Q: What surface does this nanobody cover on its target, a VOC family protein from Micropruina sp.?
Target sequence: MQLHHVQVIMPTGGDDGARAFWRDAVGLTEVTPPPELAGRPVRWFRAFDSSGAITLEVHVLADEQFVPARMAHPAILVDSVATLETLGERIASAGFELSWAQRTSFAGYQRFHCWDAFGNRVEVMTPTQ
Starting nanobody: QVQLVESGGGLVQAGGSLRLSCAASGFTISRSYVWWYRQAPGKEREWVAAILVKNGFAWYADSVKGRFTISRDNAKNTVYLQMNSLKPEDTAVYYCNVQRILEDDSTASYWGQGTQVTVSA

A: It covers the target's G95–S99 loop, the W115–R121 stretch, and loops around P11 and P68. Numbering is sequential along each chain, not an antibody scheme. Every structure and outcome here is a computed prediction, with no experiment behind it.

Q: Mutations are always in the binder, and the best design so far is the parent sequence. K54, in CDR2, forms a salt bridge with the target's E97. True or false: K54S weakens predicted binding.

A: True, it becomes weaker. No reliable pose emerges, perhaps because serine is too short and uncharged to pair with E97.

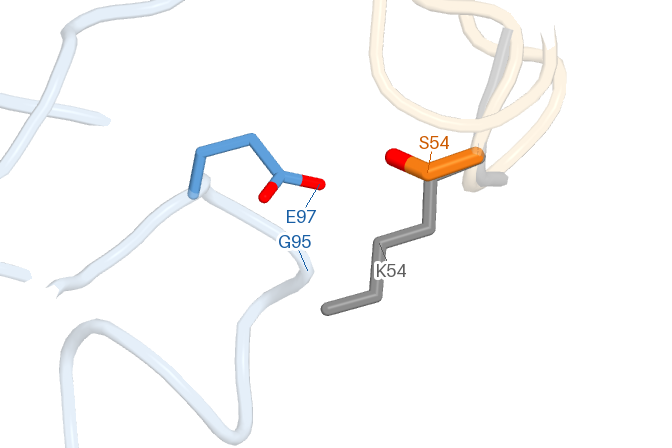
K54S laid onto the parent's pose near G95 and E97, with the old side chain gray, the new one orange and target residues blue. Only one of the repeated predictions is pictured each time, with dashes for its possible hydrogen bonds; the description keeps to bonds found in a majority of the models.

Q: Y33 in CDR1 lies against the target's E97 and W115–G119, hydrogen-bonding to the W115 and D116 backbone. W59 in CDR2 touches G17, A117 and F118. How is Y33N+W59S predicted to fare?

A: Far worse, with no dependable placement. Removing both aromatic rings probably costs much packing, though their shares are unknown.

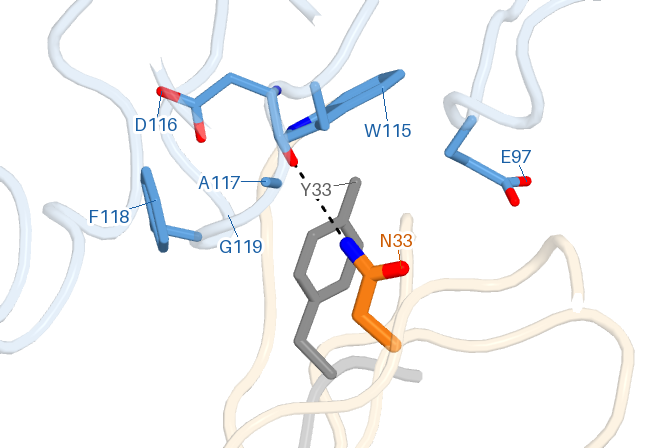
Y33N beside the target's E97 and W115–G119.

Q: D105, in CDR3, hydrogen-bonds to the target's S99, rests on W115 and bonds to R121 through its backbone. True or false: D105G strengthens predicted binding.

A: False, it gets weaker, and the pose is uncertain. Glycine offers S99 no side chain and may loosen the loop.

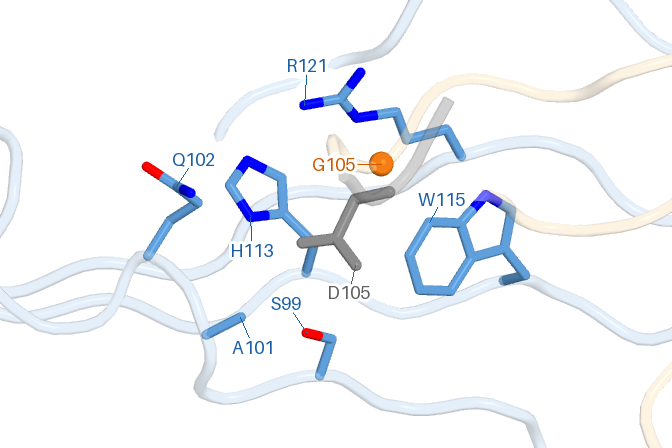
D105G near the target's S99, W115 and R121.

Q: S30, in CDR1, only grazes the target's E97. True or false: S30R weakens predicted binding.

A: False, it barely shifts. Arginine also just brushes E97, while the binder's W47 loses contact with T12. Position 30 seems too peripheral for added charge to help.

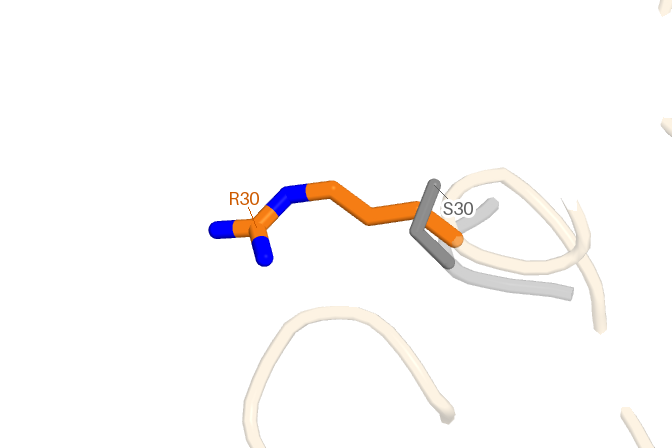
S30R, with no target residue close enough to draw.

Q: Y33 bonds to the target's backbone, and I101 in CDR3 sits against E97 and W115. How does Y33F+I101Y compare with the parent sequence?

A: It is predicted to fare far worse, and no trustworthy pose forms. The missing hydroxyl at 33, crowding at 101, or both could be responsible.

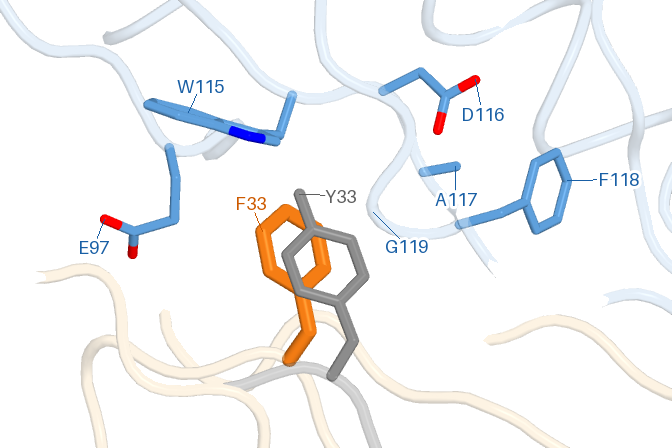
Y33F beside the target's E97 and W115–G119.

Q: N55 in CDR2 skims the target's A94 and G95, and Q99 in CDR3 touches P68. True or false: N55R+Q99L strengthens predicted binding.

A: False, it is essentially unchanged. R55 settles on G95 and L99 reaches both P68 and G119, apparently for no net benefit. The starting design remains the parent sequence.

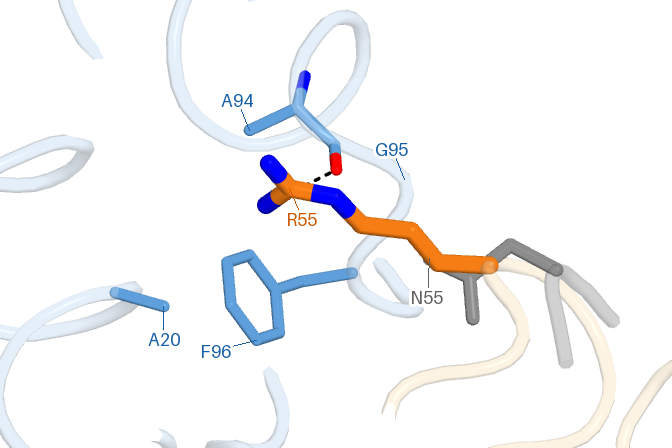
N55R near the target's A94, G95 and F96.

Q: Back to K54 and its salt bridge with the target's E97. True or false: K54H weakens predicted binding.

A: True, by a lot, with no convincing pose. Histidine is shorter and mostly neutral, so it is probably a poor partner for E97.

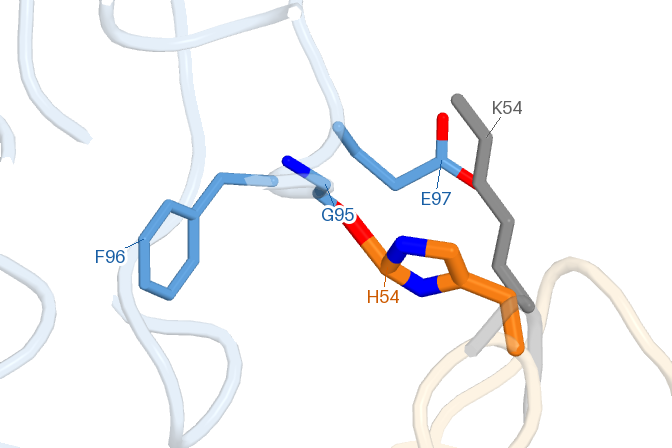
K54H near the target's G95, F96 and E97.

Q: R31, in CDR1, also pairs with the target's E97, while Y33 lies along W115–G119. What is predicted for R31H+Y33E?

A: It fares far worse and has no credible placement. Trading a positive charge and a ring for histidine and an acid plausibly suits E97 and D116 poorly, though neither mutation is isolated.

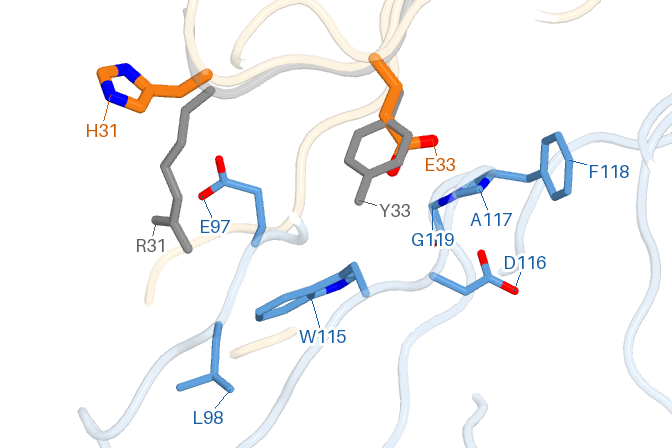
R31H+Y33E laid onto the parent's pose near the target's E97 and W115–G119.

Q: F57, in CDR2, has no lasting target contact, whereas D105 engages S99, W115 and R121. True or false: F57D+D105N strengthens predicted binding.

A: False, it gets much weaker, with the pose in doubt. Position 105 may need its charge, or position 57 may dislike an acid.

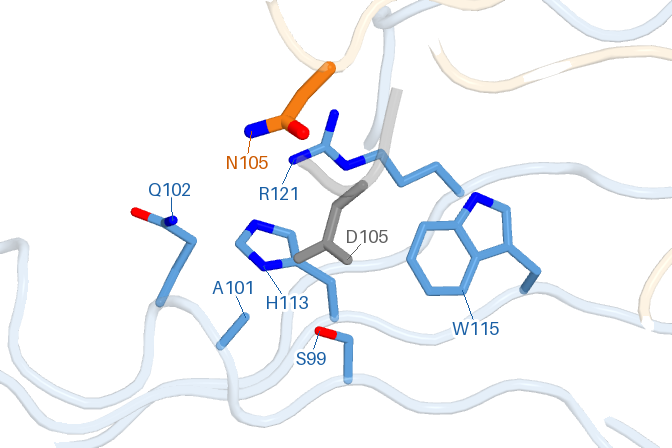
D105N laid onto the parent's pose near the target's S99, W115 and R121.

Q: R31S alters just the arginine paired with the target's E97. True or false: it weakens predicted binding.

A: True, it becomes weaker, and no firm pose appears. A long, positive side chain near this acidic spot may help.

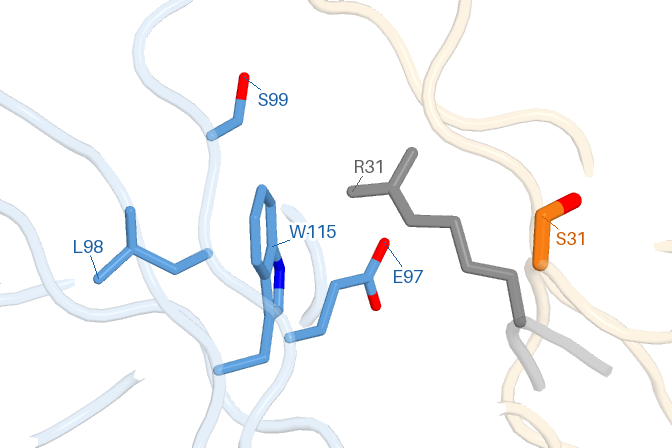
R31S near the target's E97, S99 and W115.

Q: F57 makes no stable contact, and Q99 touches the target's P68. How is F57T+Q99M predicted to fare?

A: Far better, and it becomes the parent sequence. T57 meets G95, and M99 lies against W115 and G119. The binder's W35 leaves F66 and P68, touching G119 and hydrogen-bonding to the A117 backbone, while Y33 loses G119. A smaller residue at 57 and a flexible, nonpolar one at 99 may let the binder reseat, but neither earns the credit alone.

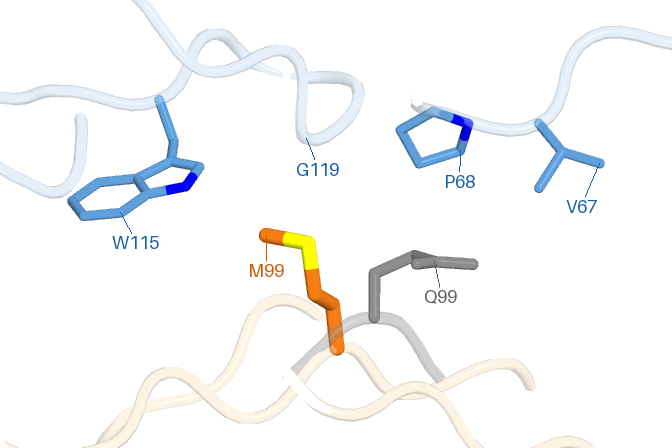
Q99M near the target's P68, W115 and G119.

Q: L52, in CDR2, rests against the target's F96 and E97. True or false: L52N strengthens predicted binding.

A: True, it improves, and the mutation is kept. N52 hydrogen-bonds to the G95 backbone and the binder's N55 closes onto G95, although T107 loses its bond to R70. Exposed backbone here probably favors a polar partner.

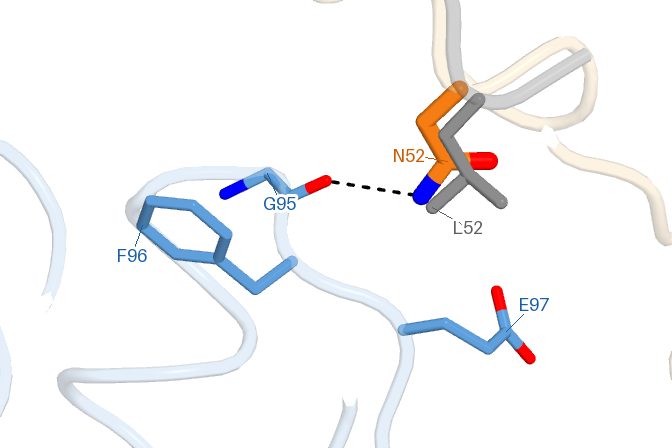
L52N beside the target's G95, F96 and E97.

Q: T57 touches the target's G95, and W59 now covers F96 and A117. True or false: T57V+W59Y weakens predicted binding.

A: True, substantially. V57 still touches G95, but Y59 leaves A117, contacting A20 and F96 and bonding to the A94 backbone. The binder's M99 loses W115. New contacts appear elsewhere, but they seem not to offset that shift.

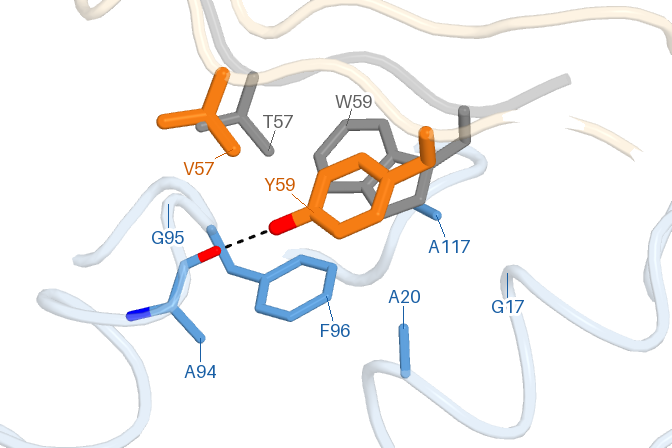
T57V+W59Y near the target's A20, A94, G95, F96 and A117.

Q: Y33 now bonds to the target's backbone at E97, W115 and D116, and I101 touches E97 and W115. What is predicted for Y33D+I101F?

A: It fares far worse, without a believable pose. Aspartate probably cannot span tyrosine's site and brings acid near acid. The bulkier F101 may contribute too.

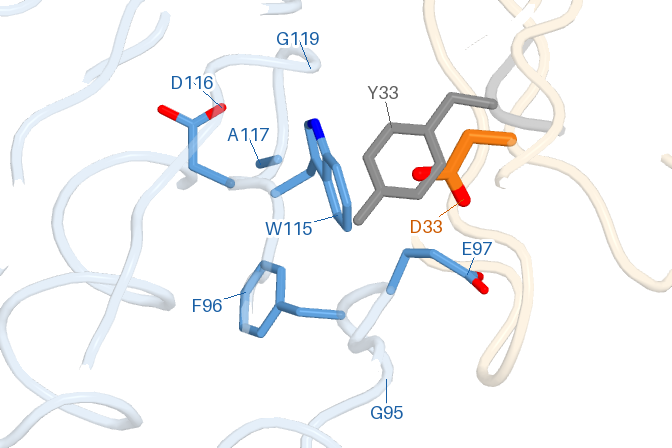
Y33D near the target's E97, W115 and D116.

Q: R31 still forms its salt bridge with the target's E97. True or false: R31K strengthens predicted binding.

A: False, it is essentially unchanged, so R31 stays. K31 holds no consistent contact, the binder's N52 gains a bond to E97, and Y33 loses some contact with D116. That salt bridge looks dispensable here, perhaps because positive charge remains nearby.

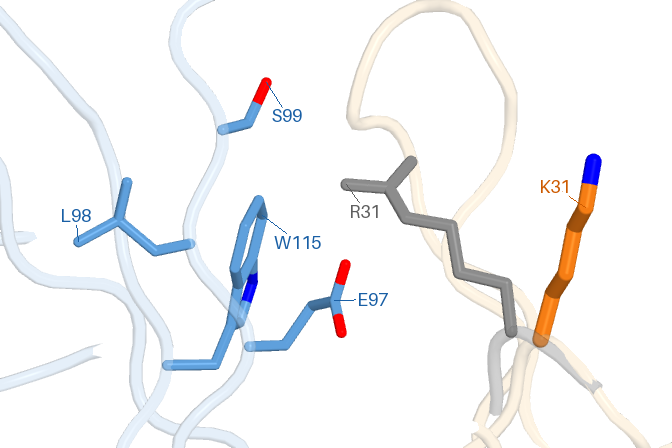
R31K near the target's E97, S99 and W115.

Q: Neither V34 in CDR1 nor S109 in CDR3 regularly touches the target. True or false: V34A+S109N weakens predicted binding.

A: False, it becomes stronger, and both mutations carry forward. A34 stays out of contact and N109 merely grazes P68. In the framework, Y37 reaches the target's P11, E44 bonds to T12, and R45 bonds to the E64 backbone, while N55 loses packing on G95. The mutated residues' own contacts don't explain the gain.

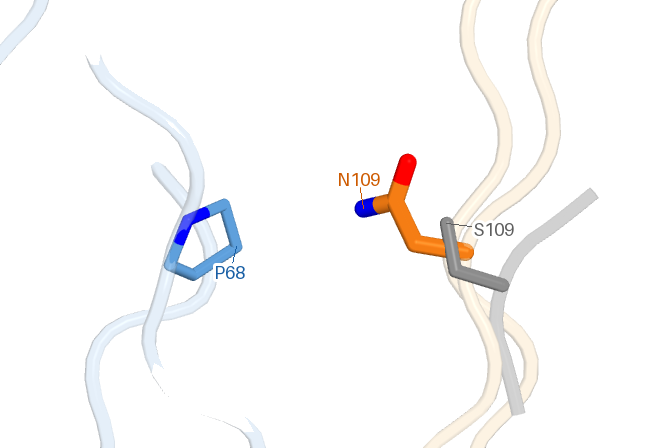
S109N near the target's P68.

Q: N52 hydrogen-bonds to the target's G95 and E97, and K54 pairs with E97. How is N52R+K54V predicted to fare?

A: Worse. R52 bonds to the G95 and F96 backbone and forms a salt bridge with E97, while V54 loses contact. Moving the charge apparently does not replace the asparagine and lysine combination.

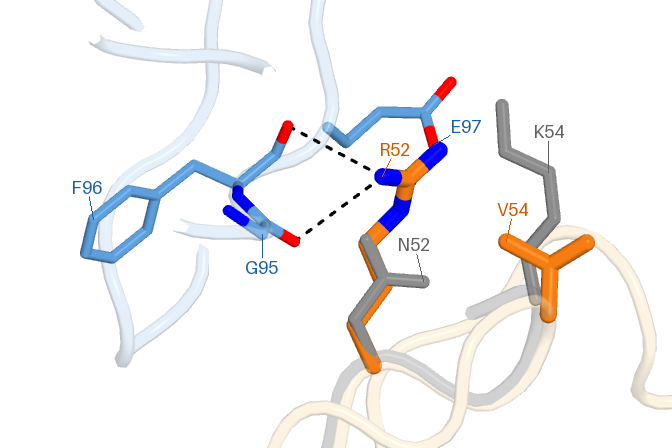
N52R+K54V near the target's G95, F96 and E97.

Q: Y33 bonds to the target's E97, W115 and D116 backbone and also touches A117 and G119. True or false: Y33F alone strengthens predicted binding.

A: False, it gets much weaker. The ring still contacts E97, W115 and A117, but the hydrogen bonds and the D116 and G119 contacts vanish. Only a hydroxyl is removed, so that group is probably an anchor.

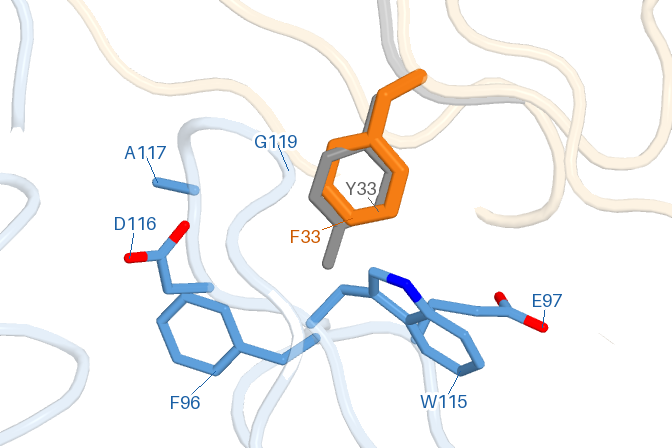
Y33F beside the target's E97, W115, D116 and A117.

Q: Which design comes out best?

A: The one carrying V34A+L52N+F57T+Q99M+S109N, which is predicted to bind far better than the start, with a confidently modelled interface.
Final nanobody: QVQLVESGGGLVQAGGSLRLSCAASGFTISRSYAWWYRQAPGKEREWVAAINVKNGTAWYADSVKGRFTISRDNAKNTVYLQMNSLKPEDTAVYYCNVMRILEDDSTANYWGQGTQVTVSA

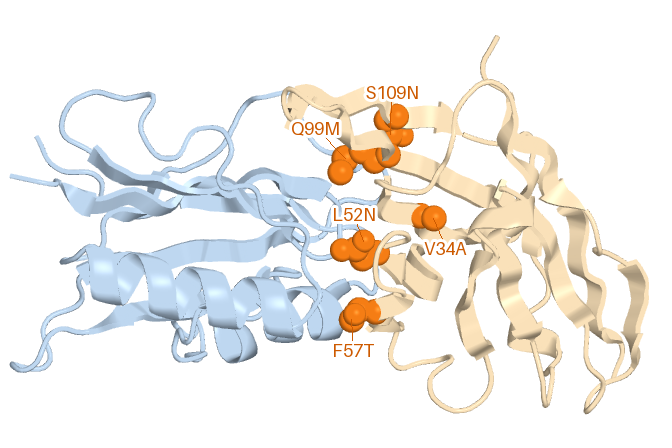
The final complex, with the target pale blue, the binder pale orange and the side chains that differ from the start as orange spheres.

Q: What does this target want from a binder?

A: The predictions favor tyrosine at binder position 33, with its ring on the target's E97 and W115 and its hydroxyl bonding to backbone. Around E97 they favor lysine at 54 and arginine or lysine at 31, with asparagine at 52 facing the G95 backbone and aspartate at 105 facing S99.

T57 with M99, and A34 with N109, are favored as pairs. W35, W47, W59 and I101 supply modelled packing, though none is changed alone. The predictions argue against replacing Y33, swapping K54 for serine or histidine, shrinking R31 to serine or D105 to glycine, and counting extra contacts as gains in themselves.